# Side-chain edits in a minibinder against D,D-heptose 1,7-bisphosphate phosphatase

The surface covered by the binder lay along a helix of D,D-heptose 1,7-bisphosphate phosphatase from the Bacteroidota/Chlorobiota group, and extended onto neighboring loops and strands. It presented a mixture of aromatic, polar and charged side chains.

Target sequence: MNKCFFFDRDGIVNTRKYDGYIKSYDEFEFIPEFLEIFKLTEKLGFLKIVITNQQGIGKGLMTEEELNTIHKLMQFNLYQKLGFSFDDIYYCPDLADSGSKTRKPEPGMLLEAIEKWNIDNNESYFIGDSESDALAGQRAGIKTILIGDFTKNKATFVFSNFTELINNFDKVIRE

The starting design was a minibinder of 64 residues with three helices, the third of which supplied most of its contacts.

Starting sequence: SLAAVSGGLTEGQIEHIRDVSRRFLEEIANSPDPDSNYNRRKAAQFEMLLDAAEDTLAKMRRLR

Folding the sequences together gives this model.
């Protein structure tokens, strides 16, 4: 079985676009601290998988082809910077109010990745910046890490910022 | 723009990624243990990079 580190994209991998959607790679900027966590997860032998809600597609504000291009260029830049990239990428185009079984906080994308990669839930983590991330991870039976101003009961681990996570990473991961 | 089409990489840099990806995938296929966790993970990464490189090079050449 494989251990996996799952990542929300907006607010975890890349800086959030205020009041909008990232529709081209020109607007995509890595969060520097994400790169540190990403290197740590690679060193420790984790699969690294993106799980992202992208309702800009369901709203007709961008296309799946545009999103796929952003993700291809993300992978190029990660490889150019670090020599490795994400192992897989899942996105959901559905609107928030659509009753989607795939859109977070539903666990559908996580469950699909777990089956595809034979992932060990007990050795795996989902990092996000919203309660929907934590709930999706909980419903998939995965330990959750929330970054932001949350009460400690909202996830398995809650940190105010990336720096706190980095400083405590060994405690989170257990050898 | 170059950033929008290639993520800021030159055509030569993308050709290099394509060539490295092809070589690594061939090395995995010829490995004594191509289905190891490490090799499955690396194959997945390089398969995505190869597909992306071929698509991006086609787009860049069409823009000429």
């Amino acid at each position: 079985m494989n251990k996996c580190f799952f990542f929300d994209r907006d607010g975890i991998v890349n800086t959030r676009k205020y009041d909008g959607y990232i529709k081209s790679y020109d607007e995509f900027e890595f969060i520097p601290e994400f790169l540190e966590i990403f290197k740590l997860t690679e060193k420790l032998g984790f699969l690294k998988i993106v799980i992202t809600n992208q309702q800009g597609i369901g709203k007709g504000l961008m296309t799946e082809e545009e999103l796929n291009t952003i993700h291809k260029l993300m992978q190029f830049n990660l490889y150019q910077k670090l020599g490795f990239s994400f192992d897989d990428i899942y996105y959901c185009p559905d609107l928030a109010d659509s009753g989607s079984k795939t859109r977070k906080p539903e666990p559908g994308m996580l469950l699909e990745a777990i089956e595809k990669w034979n992932i060990d839930n007990n050795e795996s983590y989902f990092i996000g910046d919203s309660e929907s991330d934590a709930l999706a991870g909980q419903r998939a039976g995965i330990k959750t890490i929330l970054i932001g101003d949350f009460t400690k009961n909202k996830a398995t681990f809650v940190f105010s910022n990336f720096t706190e996570l980095i400083n405590n990473f060994d405690k989170v991961i257990r050898e | 723009s170059l950033a929008a089409v290639s993520g800021g990489l030159t055509e030569g840099q993308i050709e290099h990624i394509r060539d490295v990806s092809r070589r690594f995938l061939e090395e995995i296929a010829n490995s004594p243990d191509p289905d190891s966790n490490y090799n499955r993970r690396k194959a997945a990464q390089f398969e995505m990079l190869l597909d992306a490189a071929e698509d991006t090079l086609a787009k860049m050449r069409r823009l000429r």

All structures were computed, and each change in binding described here was a prediction rather than a measurement. Every variant was made from, and compared with, the best design at that point, termed the baseline.

## 1. Met48Trp

Met48Trp, in the binder's third helix, was computed to be unfavorable. Methionine had rested against target Asp87 and Asp88, whereas tryptophan lay against Lys72, Gln75 and Ile89. Binder Lys59 gained a salt bridge to target Glu65, but binder Asn37 lost its hydrogen bond to target Asn2. Accommodating the bulky indole may have shifted the helix.

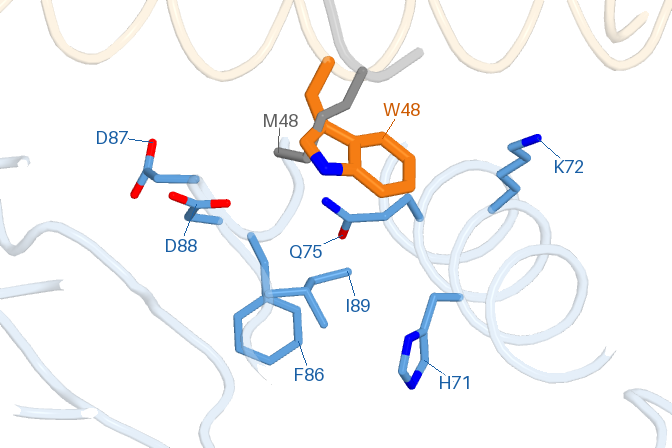
Met48Trp is shown near target Lys72, Gln75, Asp87 and Ile89, with the old side chain gray, the new one orange and target residues blue. Dashes in these pictures mark polar contacts in a single prediction; the text counts only contacts that most of the models share.

## 2. Gly7Tyr

With Gly7Tyr, in the loop after the first helix, predicted affinity fell sharply. The glycine backbone had hydrogen-bonded to target Asn77; tyrosine gave up that bond and met target Tyr25, Asp26 and Leu73. Glycine permits backbone angles that other residues resist, so the loop may have needed its flexibility or small size.

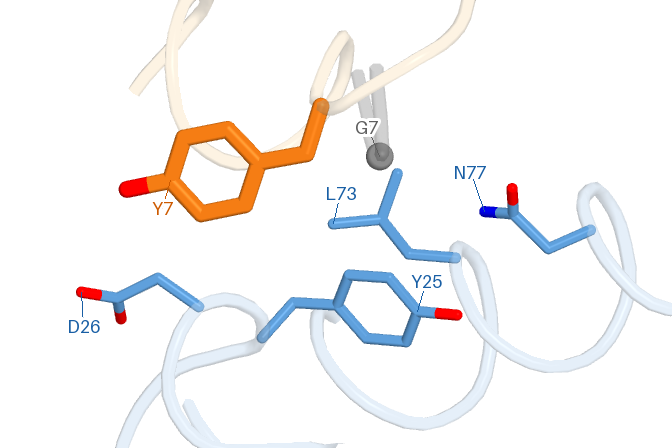
Gly7Tyr is shown with target Tyr25, Asp26, Leu73 and Asn77.

## 3. Leu9Glu

The Leu9Glu variant, altered in the same loop, was predicted to bind far more weakly. Leucine had grazed target Phe76, Asn77 and Gln80, while glutamate kept only a faint contact with Gln80. A carboxylate near an aromatic surface probably paid a cost for shedding water without finding a compensating charge.

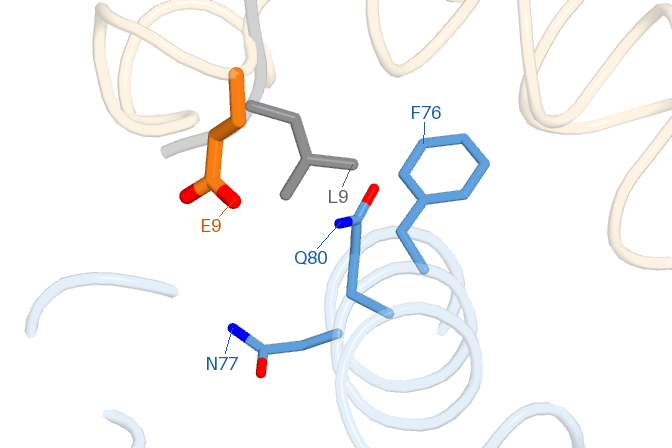
Leu9Glu is shown beside target Phe76, Asn77 and Gln80.

## 4. Leu49Val

Leu49Val, in the third helix, ranked much lower than the baseline. Leucine had fitted against target Gln75, Phe76 and Tyr79; the shorter valine retained the aromatic partners but no longer reached Gln75. Valine also branches at the β-carbon, next to the backbone, which suits helices less well and may have added to the penalty.

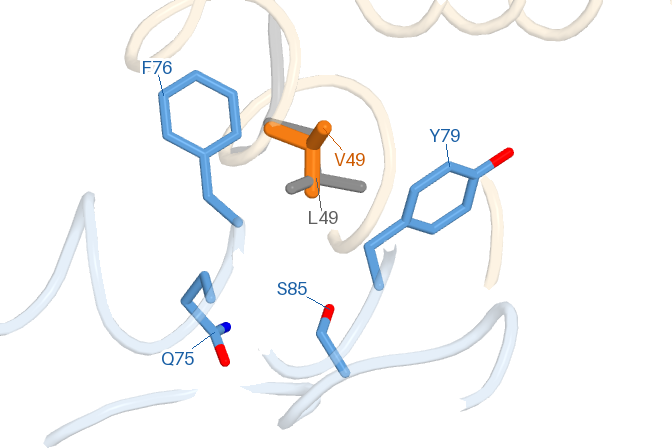
Leu49Val is shown with target Gln75, Phe76, Tyr79 and Ser85.

## 5. Ile14Phe

Ile14Phe, in the second helix, made the design less likely to bind, by the model. The ring kept isoleucine's contact with target Phe76 and added Leu73. Although salt bridges formed elsewhere, binder Gly7 lost its hydrogen bond to target Asn77 and binder Thr56 left target Phe76, suggesting that the larger residue displaced its neighbors.

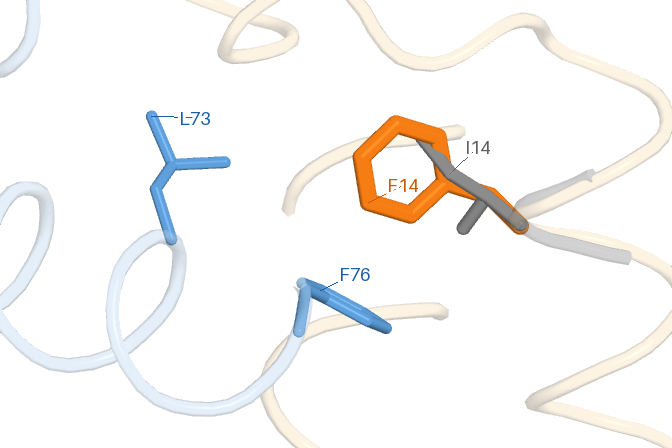
Ile14Phe is shown beside target Leu73 and Phe76.

## 6. Ala52Gln

Ala52Gln, in the third helix, was computed to be strongly unfavorable. Alanine had sat against target Lys72 and Phe76, but the variant could not be placed reliably on the target, leaving its contacts unknown. The likeliest explanation was that a space suited to a methyl group could not hold a long polar side chain.

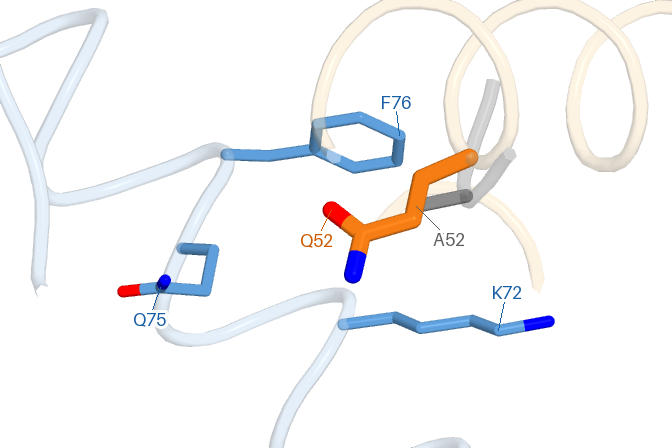
Ala52Gln is shown with target Lys72, Gln75 and Phe76.

## 7. Met48Tyr

Predicted affinity rose with Met48Tyr, and this variant became the baseline. In place of methionine's contacts with target Asp87 and Asp88, tyrosine lay against Lys72, Gln75 and Ile89 and hydrogen-bonded to the Lys72 backbone. Tryptophan had reached the same residues without that bond and ranked lower, so the advantage plausibly came from a well-placed hydroxyl on a smaller ring.

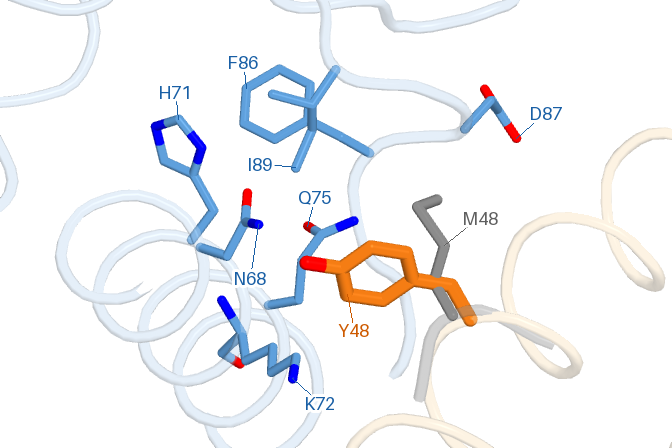
Met48Tyr is shown among target Lys72, Gln75, Asp87 and Ile89.

## 8. Val5Ile

Val5Ile, in the first helix, ranked about level with the new baseline and was not retained. Both side chains only brushed target Leu73, so the extra carbon apparently found little surface to bury.

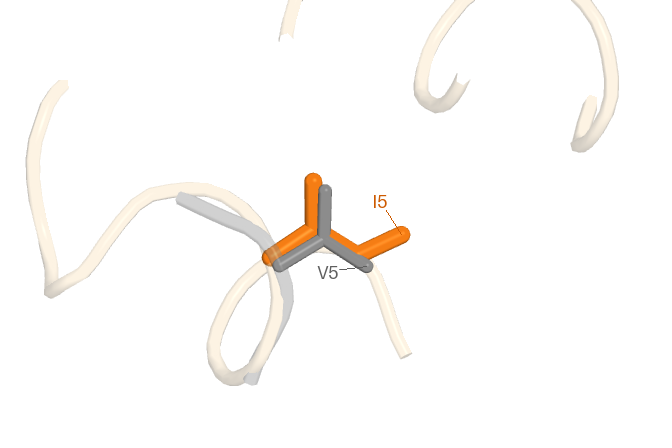
Val5Ile is shown with no target residue close enough to be drawn.

## 9. Lys59Asp

Lys59Asp, late in the third helix, left predicted affinity essentially unchanged and was not kept. Lysine had formed a salt bridge with target Glu65 while lying near the like charge of target Lys72; aspartate had no persistent partner. Removing an attraction and a repulsion together may have balanced out. Target Lys72 also exchanged its salt bridge with binder Asp55 for a hydrogen bond with binder Thr56.

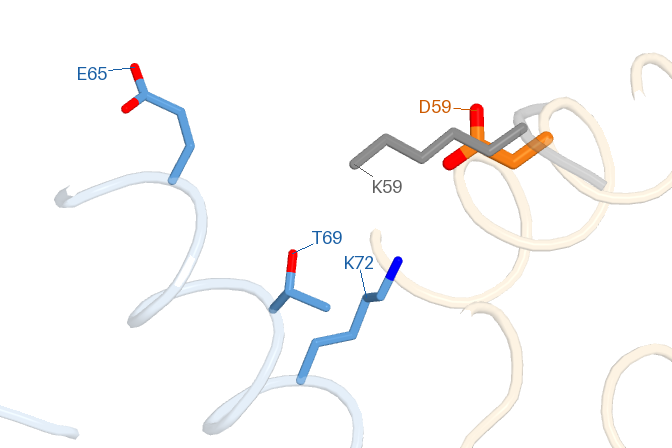
Lys59Asp is shown with target Glu65, Thr69 and Lys72.

## 10. Leu49Ile

The Leu49Ile variant was predicted to bind much more weakly. Isoleucine held target Phe76 but lost leucine's contacts with Gln75 and Tyr79, and binder Ala44 and Tyr48 parted from target Trp117 and Ile89, respectively. Because leucine and isoleucine are isomers, the result pointed to shape: as with valine, β-branching seemed to fit poorly here.

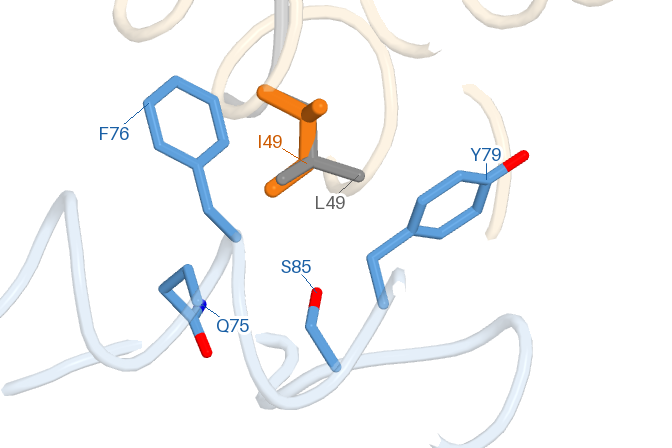
Leu49Ile is shown with target Gln75, Phe76, Tyr79 and Ser85.

## 11. Gln13Arg

Gln13Arg, in the second helix, was computed to be roughly neutral, and the baseline stood. Glutamine and arginine each made only glancing contact with target Gln80, and the added charge found no acidic partner on the target.

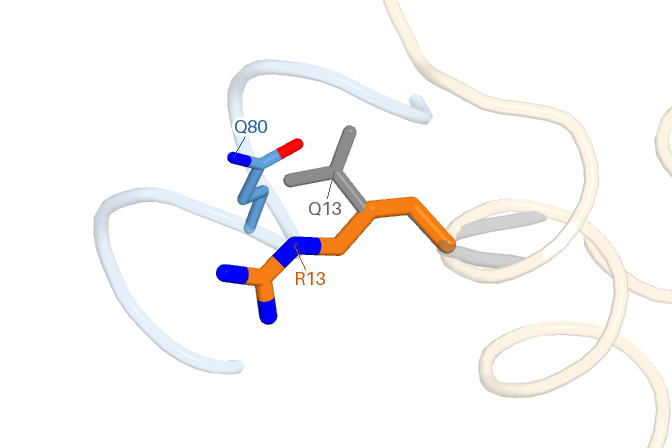
Gln13Arg is shown beside target Gln80.

## 12. Val20Leu

Val20Leu, also in the second helix, ranked lower. Leucine turned valine's marginal contact with target Tyr79 into a fuller one, and binder Arg41 gained a salt bridge to target Asp87. However, binder Gln45 lost its hydrogen bond to the backbone of target Ser85. Crowding near Tyr79 was a possible cause, although the contacts did not settle the matter.

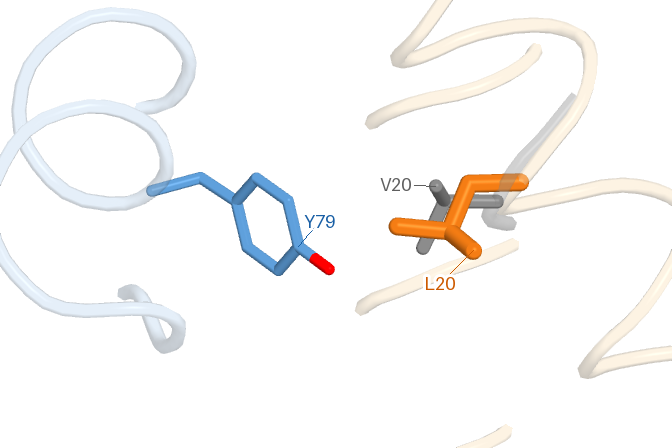
Val20Leu is shown beside target Tyr79.

## 13. Leu9Phe

The Leu9Phe variant was predicted to bind more tightly, and the edit was carried forward with Met48Tyr. Where leucine had only skimmed target Phe76 and Asn77, phenylalanine settled against both and against Gln80. Binder Arg41 also gained contact with target Gly45. Given the large penalty for glutamate, this loop position appeared to favor a nonpolar group big enough to reach the target helix.

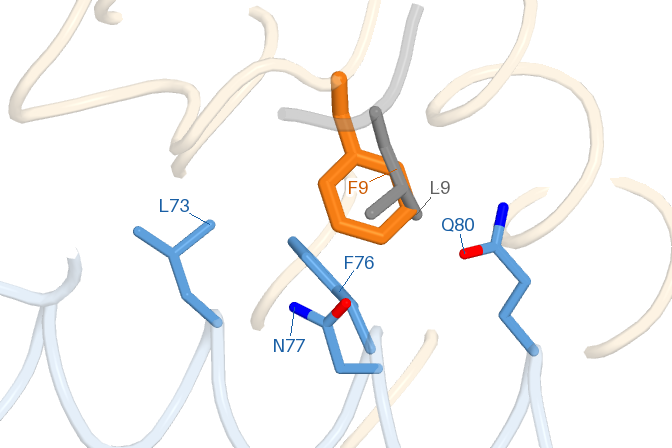
Leu9Phe is shown with target Leu73, Phe76, Asn77 and Gln80.

## 14. Arg41Gln

Arg41Gln, in the third helix, left the design about as likely to bind, by the model, and was not adopted. Arginine had formed a salt bridge with target Glu42 but lay close to the positive target Lys48. Glutamine kept the contact with target Leu47 and hydrogen-bonded to Asp87, apparently an even exchange.

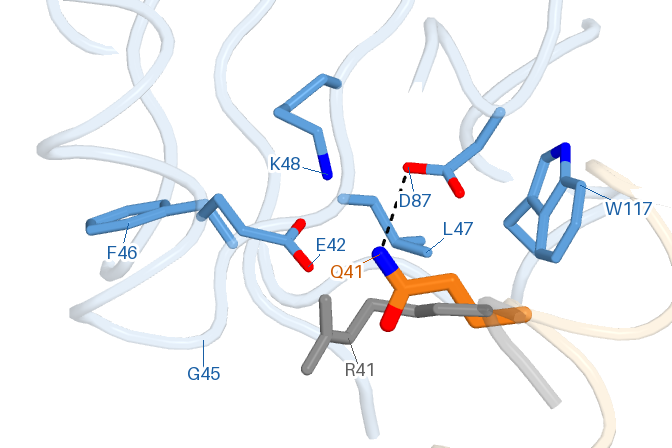
Arg41Gln is shown among target Glu42, Leu47, Lys48 and Asp87.

## 15. Phe46Gly

Predicted affinity fell with Phe46Gly, in the third helix. Phenylalanine had leaned on target Tyr79, whereas glycine made no lasting contact. Both the missing aromatic surface and glycine's tendency to loosen helices could have contributed.

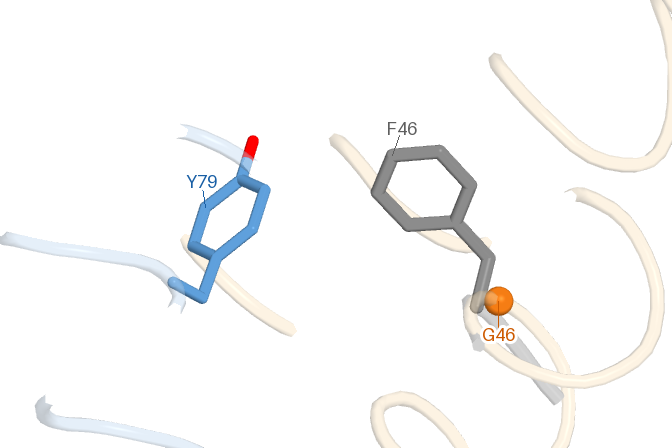
Phe46Gly is shown beside target Tyr79.

## 16. Ala53Leu

Ala53Leu, further along that helix, ranked far lower. Alanine had lain directly against target Phe76, and no dependable arrangement of the complex emerged with leucine. Since both residues are nonpolar, excess bulk was the probable cause, as at neighboring binder position 52.

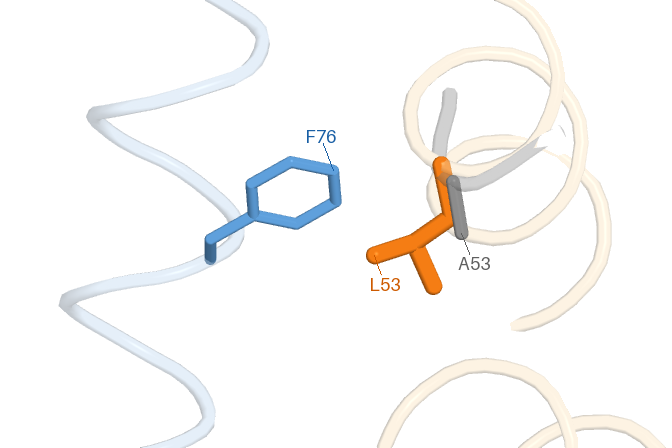
Ala53Leu is shown near target Phe76, with the variant laid onto the earlier design's pose.

## 17. Gln45Phe

Gln45Phe, also in the third helix, was computed to be highly unfavorable. Glutamine had contacted target Ser85 and hydrogen-bonded to Asp87. The ring, unable to make that bond, instead met target Tyr79, Phe84 and Ser85. Binder Arg41 gained polar contacts, but binder Tyr48 lost both its packing and its hydrogen bond with target Lys72, suggesting that the disturbance spread along the helix.

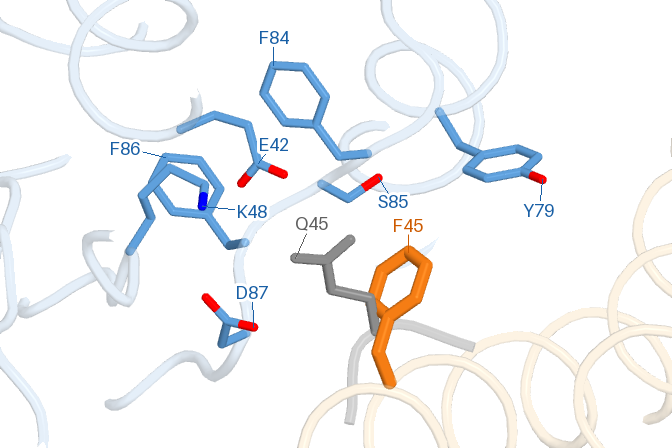
Gln45Phe is shown among target Tyr79, Phe84, Ser85 and Asp87.

## The final design and the preferences of the target

The best design combined Met48Tyr and Leu9Phe. It ranked far higher than the starting design, and its interface was predicted with confidence.

Final sequence: SLAAVSGGFTEGQIEHIRDVSRRFLEEIANSPDPDSNYNRRKAAQFEYLLDAAEDTLAKMRRLR

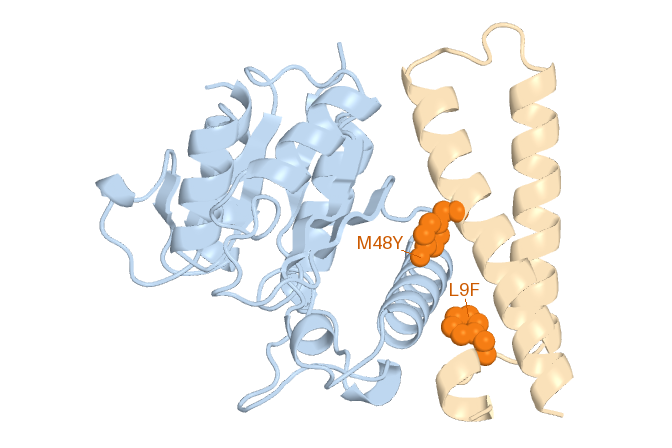
The final complex is shown with the target pale blue, the binder pale orange and the side chains that differ from the start as orange spheres.

The predictions favored a close nonpolar fit around target Phe76 and Tyr79, supplied by binder Phe9, Ile14, Ile17, Phe46, Leu49, Ala52 and Ala53, with Thr56 alongside. Phenylalanine suited binder positions 9 and 46, position 49 preferred leucine to either β-branched replacement, and positions 52 and 53 appeared to need small side chains. Beside this core, the model favored hydrogen-bonding residues: binder Tyr48 for the backbone of target Lys72, and binder Gln45 for target Asp87. Binder positions 5, 13, 41 and 59 tolerated the replacement tried at each, even where a salt bridge was lost.

The predictions argued against added bulk at binder positions 7, 14, 20, 52 and 53, a negative charge at 9, tryptophan at 48, a nonpolar ring at 45 and removal of the ring at 46. Larger side chains were favored only where they appeared to reach available target surface without crowding the existing fit.